# Editing a minibinder against an Imm26 family immunity protein

Target, an Imm26 family immunity protein from Alphaproteobacteria: MTKHSLPNGTVFLVPLKPDGFARGVIARSSPDGEIRFGYFIGPRIVQTADARHAAPKAEQAILMLRFGDQRLLKGTWPIIGLLPNWNPAEWPMVDHVRRDPLGLLKPLLVRYDDNDPEKIVSFEKLEHDLDLPTEGFAGSGYVENVLSSLLK

Starting binder, 93 residues: ANEFFKYYIKKAREIDDPNKVKKSLKAMIYDQLKQESDDDDVDYSELDELFSEIEELDEEEFDEFLEKLEELDESILQNALDLIRLIRKILKQ

Folding the sequences together gives this model.
């Protein structure tokens, strides 16, 4: 039942430190809802009423991550609406890069299925890094901390 | 995710510098544990304990350790905590 209440195109708020919010958009979901792909959008919003003023656009995203929906289900990340006329082509499932933090191995380009953010369809060794999201699964604390840092 | 880990282990076994590989593996798991955390404070104490044991492995023992990691079933390597649990299990053998 709760998984049916989080369709792609859902818009939500992520509380930031020390205050305010960022907006998030669910762009893709695994079949069981355990993994979502999200666009996270600035600027920092002080009042929740301001969050509904203009619909978010994908090009406004400052962060894109695969993440778990536990705080959406609990209400800690409030849901504020659903994008009208949802078109997944406007919110692509982008390629990711897995990086070796000490640089021992070349970066790895990770391509996901267009619809399922849990399903990797290919890997490719890169000669040089690319400006793409870091591959991995983001916990809600990580998302809040990174967004808080990016949206000073 | 798990496919990157298997790729990493396969390539790591080709590197003739076990100490660099140990450090890189530790850093990779640290980053993954941090990224996956729902909490502000990440507890690294178990990872630190495991890597103090891994640092004591000689070259042959470490290669055997990497071989066991490479043989793990991808379906059970879903997150950093599962990986840490499996590493502890391997080190007890």
């Amino acid at each position: 039942m709760t998984k049916h209440s989080l369709p792609n195109g859902t818009v939500f708020l992520v509380p930031l430190k020390p205050d305010g919010f960022a907006r998030g958009v669910i762009a893709r979901s695994s079949p069981d809802g355990e993994i979502r792909f999200g666009y996270f959008i600035g600027p920092r919003i002080v009042q929740t009423a301001d969050a509904r003023h203009a619909a978010p656009k994908a090009e406004q995203a400052i962060l894109m991550l695969r993440f778990g929906d536990q705080r959406l289900l609990k209400g800690t990340w409030p849901i504020i609406g659903l994008l009208p006329n949802w078109n997944p082509a406007e919110w692509p499932m982008v390629d990711h890069v897995r990086r070796d933090p000490l640089g021992l191995l070349k970066p790895l380009l990770v391509r996901y299925d267009d619809n399922d953010p849990e399903k990797i369809v290919s890997f490719e060794k890169l000669e040089h890094d690319l400006d793409l999201p870091t591959e991995g699964f983001a916990g809600s604390g990580y998302v809040e901390n990174v967004l808080s840092s990016l949206l000073k | 995710a798990n496919e990157f880990f298997k790729y990493y282990i396969k390539k790591a076994r080709e590197i003739d510098d076990p100490n660099k590989v140990k450090k890189s593996l530790k850093a990779m798991i640290y980053d993954q544990l941090k990224q996956e955390s729902d909490d502000d404070d990440v507890d690294y104490s178990e990872l630190d304990e495991l890597f103090s044991e891994i640092e004591e492995l000689d070259e042959e023992e470490f290669d055997e350790f990497l071989e066991k990691l490479e043989e793990l079933d991808e379906s059970i390597l879903q997150n950093a905590l599962d990986l840490i649990r499996l590493i502890r299990k391997i080190l007890k053998q």

The site has three parts. Binder helix 1 lies against target strands bearing Arg98, Leu108 and Phe123. Helices 1 and 2 both meet the target loop from Asp100 to Leu105. The end of helix 2 and the loop after it follow target Gly136 to Tyr142.

All structures and outcomes here are computed predictions, with no experiment behind them. Each candidate is compared with the parent sequence, meaning the best design so far.

## The start of helix 1 and the far end of helix 2

What does Asn2Leu do at the start of binder helix 1?

Result: Predicted affinity falls, and the edit is dropped. Neither side chain touches the target steadily. Binder Phe4 and Tyr8 gain contacts while Lys11 loses target Leu105, a mixed picture that does not explain the decline.

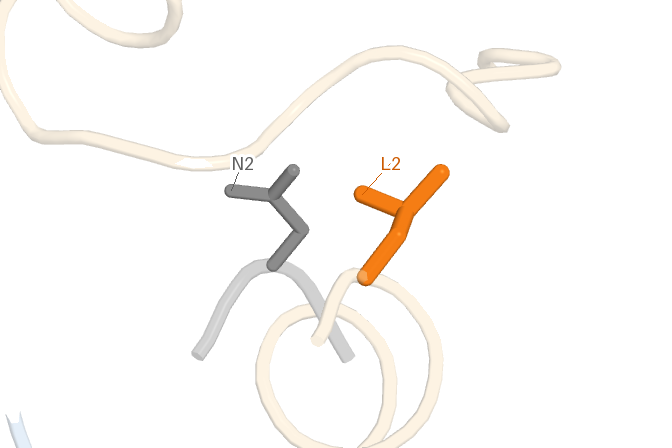
Asn2Leu, with the old side chain gray and the new one orange; target residues, blue in close-ups, are too distant to appear here. Only one of the repeated predictions is pictured each time, with dashes for its possible hydrogen bonds; the text counts only contacts that most of the models share.

How does Glu36Gln, which removes a charge at the end of helix 2, compare?

Result: It ranks lower and is set aside. Both side chains rest on target Phe137, but binder Gln32 loses its hydrogen bond to target Arg98. Since the two are similar in shape, glutamate's charge may be what matters.

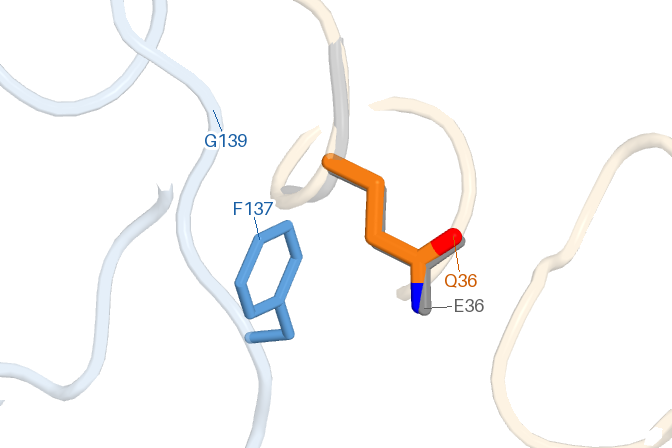
Glu36Gln beside target Phe137 and Gly139.

What follows from Asp31Lys, a charge reversal in helix 2?

Result: Predicted affinity falls sharply, so Asp31 stays. The aspartate lies against target Pro101, whereas the lysine candidate cannot be placed reliably on the target. Extra length or positive charge could be responsible.

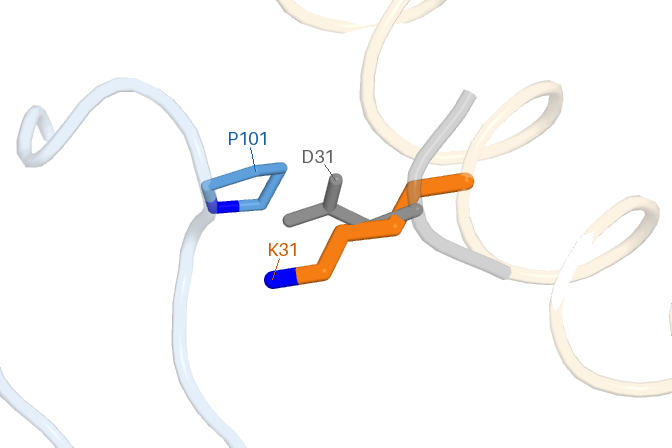
Asp31Lys with target Pro101.

Does Lys34Gln, a turn further along, make a difference?

Result: The ranking is about the same, and the parent sequence stands. Either residue only grazes target Tyr142, suggesting that this charge contributes little.

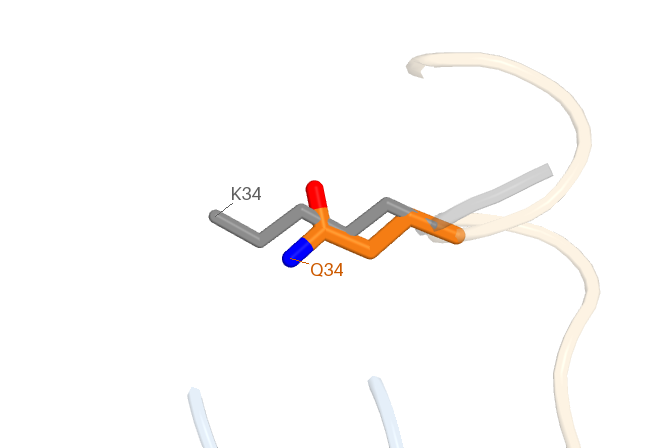
Lys34Gln, with no target residue near enough to draw.

## Around target Leu104 and Leu105

What happens when Ala12Leu enlarges a side chain in helix 1?

Result: Predicted affinity rises, and this becomes the parent sequence. Alanine has no steady contact, but leucine reaches target Leu105, plausibly burying more nonpolar surface. Binder Phe4 also trades target Arg98 for Ile120, Phe123 and Glu135, which may contribute.

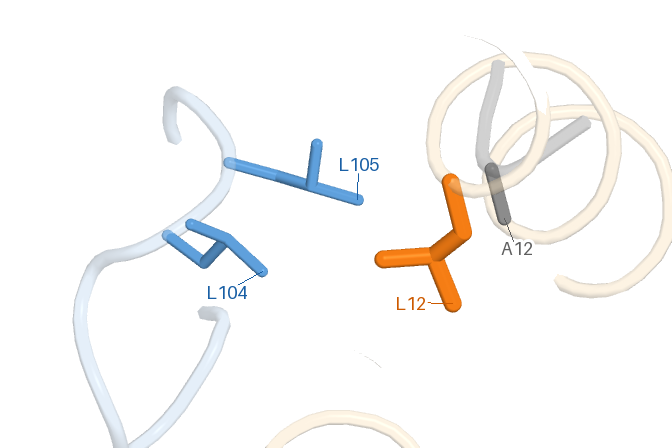
Ala12Leu beside target Leu104 and Leu105.

How does Lys20Ile, which makes a helix 2 position nonpolar, fare?

Result: It comes out level in the prediction and is not kept. Isoleucine touches target Leu104 as lysine does, while binder Ser24 loses both its hydrogen bond to target Asp100 and its contact with Leu104. A better nonpolar match may offset those losses, or they may matter little.

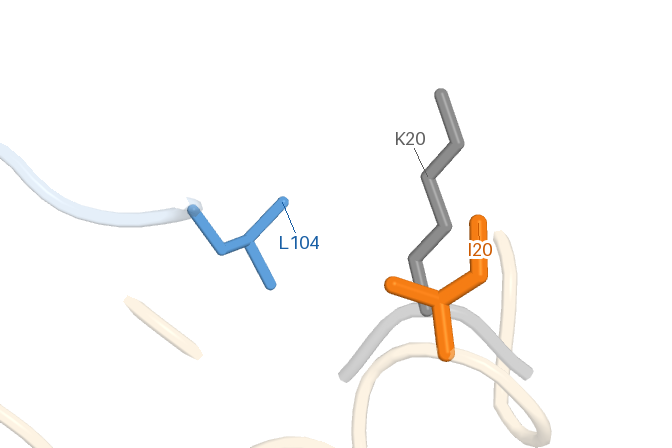
Lys20Ile next to target Leu104.

What is the effect of Ser24Asp, on the same face of helix 2?

Result: The candidate comes out far behind in the prediction and is discarded. Serine hydrogen-bonds to target Asp100 and touches Leu104; with aspartate, no dependable binding arrangement emerges. A likely cause is repulsion from Asp100, perhaps with the cost of burying a charge beside leucines.

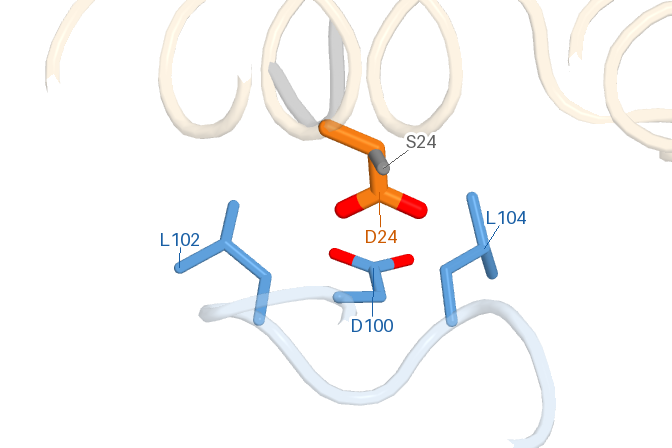
Ser24Asp laid onto the parent sequence's pose, with target Asp100, Leu102 and Leu104.

## Helix 1 on the target strands

What does Phe4Leu do by replacing an aromatic ring in helix 1?

Result: Predicted affinity increases, and the edit is carried forward. Leucine keeps phenylalanine's contacts with target Val110, Ile120, Phe123 and Glu135, giving up Leu108. The smaller, branched side chain may fit this largely nonpolar patch more comfortably. A potentially repulsive approach between binder Asp40 and target Glu144 also disappears.

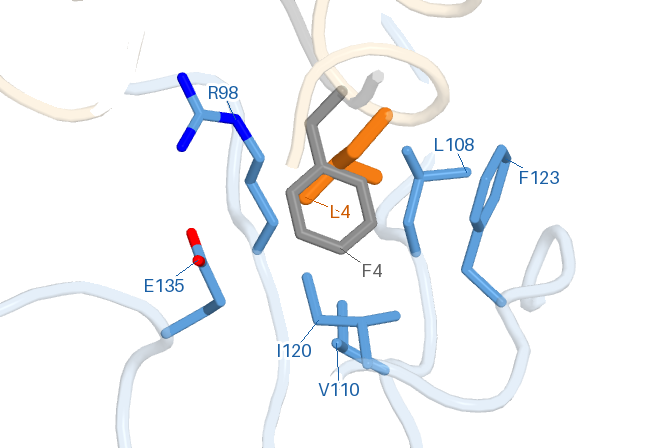
Phe4Leu among target Arg98, Leu108, Val110, Ile120, Phe123 and Glu135.

How does Glu3Gln, which neutralizes the neighboring position, compare?

Result: It ranks higher and becomes the parent sequence. Both residues lie against target Phe123, whose ring may suit a neutral amide better than a carboxylate. Other changes could also help: binder Tyr8 gains a hydrogen bond to the backbone of target Lys106, and binder Met28 now meets target Asp100 and Leu105.

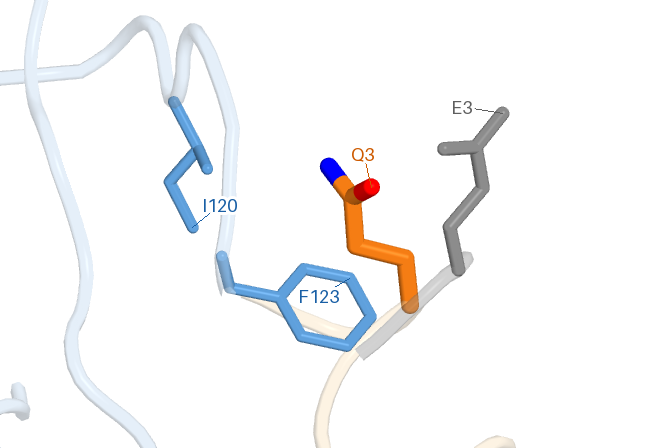
Glu3Gln with target Ile120 and Phe123.

## The patches around target Phe137 and Leu108

What comes of Gln35Arg, near the end of helix 2?

Result: Predicted affinity is essentially unchanged, so Gln35 stays. Both residues touch target Gly136, Phe137 and Tyr142 and form a backbone-to-backbone hydrogen bond with Gly139. Arginine exchanges target Ala138 for Thr134 and adds a hydrogen bond to Tyr142, without evident benefit. The shared contacts may matter most.

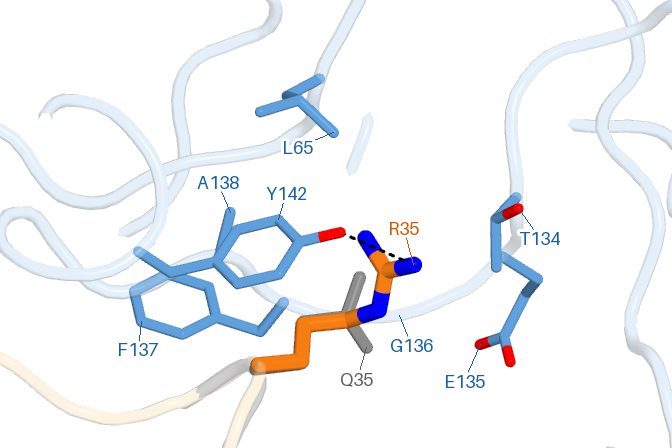
Gln35Arg amid target residues including Thr134, Phe137, Ala138 and Tyr142.

What if Glu36Leu places a nonpolar side chain at the end of helix 2?

Result: Predicted affinity decreases steeply, and the edit is rejected. Leucine meets target Phe137 as glutamate does. Meanwhile, binder Tyr8 loses target Leu108 and swaps hydrogen bonds to the Arg98 and Lys106 backbones for one to Asp100. Position 36 seems to favor polarity, though its own contacts do not show why.

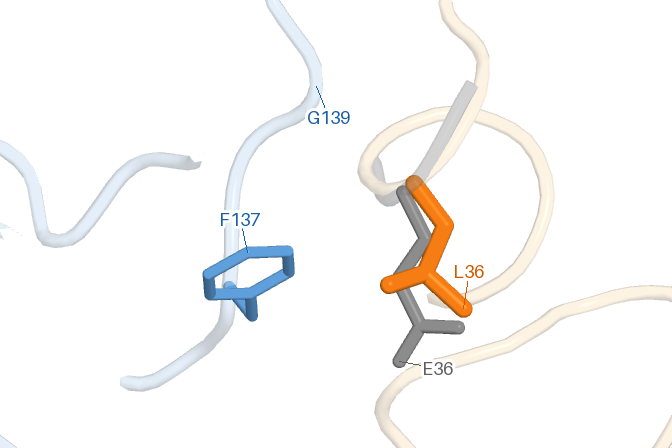
Glu36Leu beside target Phe137 and Gly139.

Back in helix 1, how does Tyr7Gln fare?

Result: It ranks far lower, so Tyr7 remains. Tyrosine spans target Leu108 and Phe123, while glutamine retains only Phe123. Binder Tyr8 also loses its hold on target Arg98 and Lys106. The broad ring probably covers nonpolar surface that a slender, polar side chain cannot.

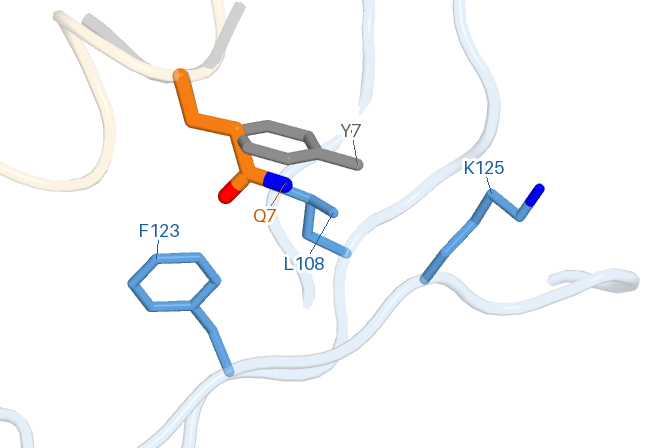
Tyr7Gln with target Leu108, Phe123 and Lys125.

What does Glu36Arg do by reversing the charge at the end of helix 2?

Result: The candidate comes out behind in the prediction and is dropped. Contact with target Phe137 persists, and binder Asp40 leaves target Glu144 and hydrogen-bonds to Asn145, none of which explains a loss. Taken together, glutamine, leucine and arginine suggest that position 36 prefers negative charge and tolerates a nonpolar residue least.

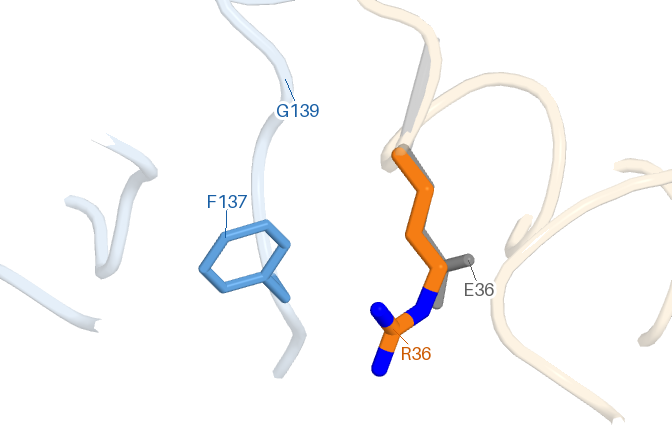
Glu36Arg beside target Phe137 and Gly139.

## Near target Arg98 and Leu105, and outside the interface

How does Met28Phe, which puts a ring in the middle of helix 2, compare?

Result: Predicted affinity decreases, and Met28 is retained. Methionine lies against target Asp100 and Leu105, but phenylalanine meets Arg98 instead. Binder Leu4 and Tyr8 both lose that arginine, and Tyr8 gains a hydrogen bond to target Asp100. The rigid ring may displace neighbors that flexible methionine accommodates.

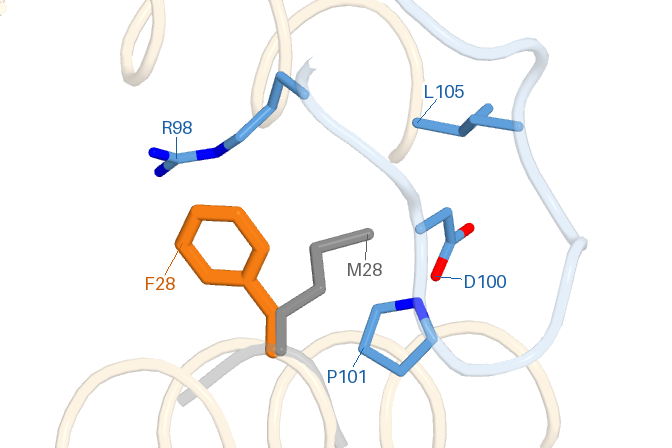
Met28Phe among target Arg98, Asp100, Pro101 and Leu105.

What does Gln78Lys do in a loop late in the binder chain?

Result: The ranking holds about steady, and the edit is not adopted. Neither residue makes lasting contact with the target, which probably accounts for the indifference.

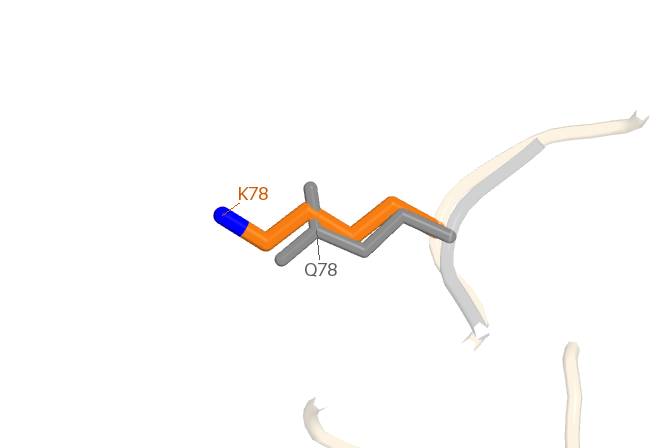
Gln78Lys, with no target residue close enough to show.

What follows from Lys11Glu, a charge reversal in helix 1?

Result: Predicted affinity stays about the same, leaving the parent sequence in place. Glutamate keeps lysine's contact with target Leu105 and adds a salt bridge to target Lys125. Surface salt bridges often gain little over contact with water, which may apply here.

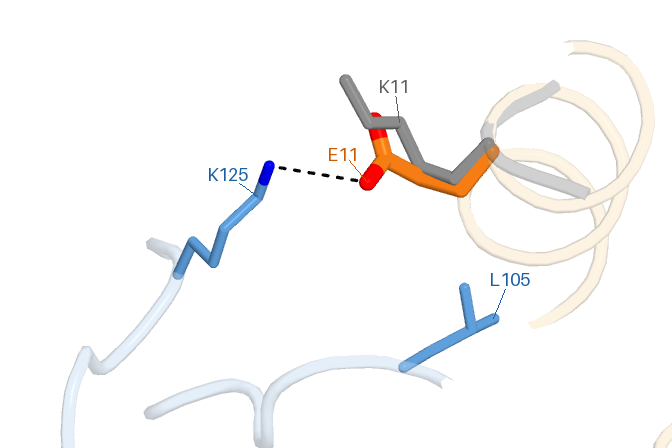
Lys11Glu with target Leu105 and Lys125.

How does Tyr8Asp, exchanging a helix 1 ring for a short acid, fare?

Result: It comes out roughly even in the prediction and is not carried forward. Tyrosine touches target Arg98, Leu105 and Leu108 and hydrogen-bonds to the Arg98 and Lys106 backbones. Aspartate keeps Leu105 and forms a salt bridge with Arg98, while binder Lys11 loses target Leu105. The new charge pair may compensate for what is given up.

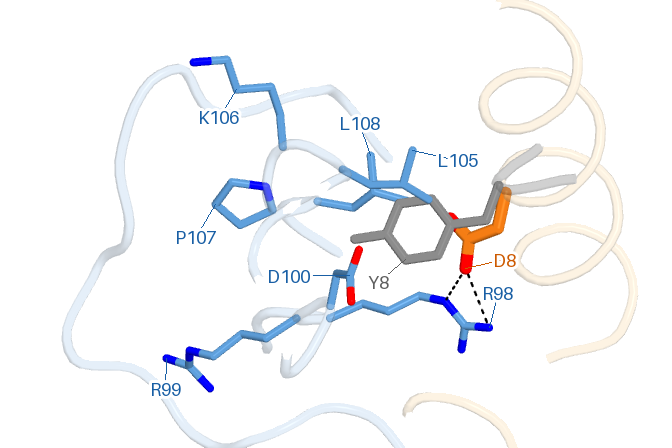
Tyr8Asp amid target residues including Arg98, Leu105, Lys106 and Leu108.

## The whole interface

The best design is Glu3Gln+Phe4Leu+Ala12Leu, which ranks far higher than the start and has a confidently predicted interface.

Its sequence: ANQLFKYYIKKLREIDDPNKVKKSLKAMIYDQLKQESDDDDVDYSELDELFSEIEELDEEEFDEFLEKLEELDESILQNALDLIRLIRKILKQ

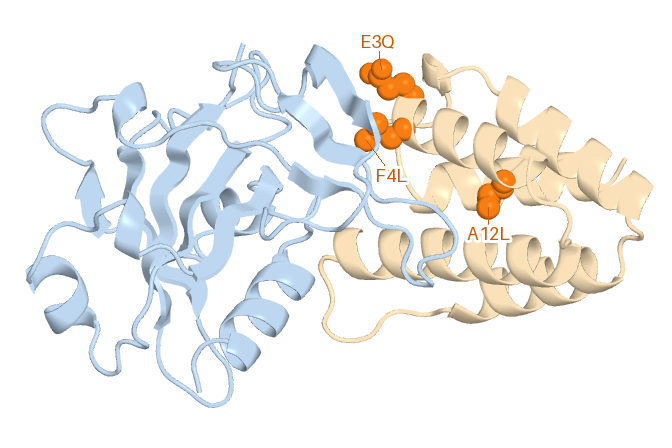
The final complex, with the target pale blue, the binder pale orange and the side chains of Glu3Gln+Phe4Leu+Ala12Leu as orange spheres.

On the target strands, the predictions favor a largely nonpolar face on binder helix 1: neutral Gln3 against target Phe123, aliphatic Leu4 against Val110 and Ile120, and aromatic Tyr7 across Leu108 and Phe123. Binder position 8 accepts tyrosine or aspartate beside target Arg98, and position 11 accepts either charge.

Around the target loop from Asp100 to Leu105, they favor a binder with nonpolar Leu12, small uncharged Ser24, flexible Met28 and short acidic Asp31. Further along, acidic Glu36 is preferred against target Phe137, while binder Gln35, Ser37 and Asp38 form backbone hydrogen bonds with the target stretch from Gly139 to Tyr142.

The predictions argue most strongly against aspartate at binder position 24, lysine at 31, leucine at 36 and glutamine at 7, and also against phenylalanine at 28 and leucine at 2. An added hydrogen bond or salt bridge, as at positions 35 and 11, need not raise predicted affinity.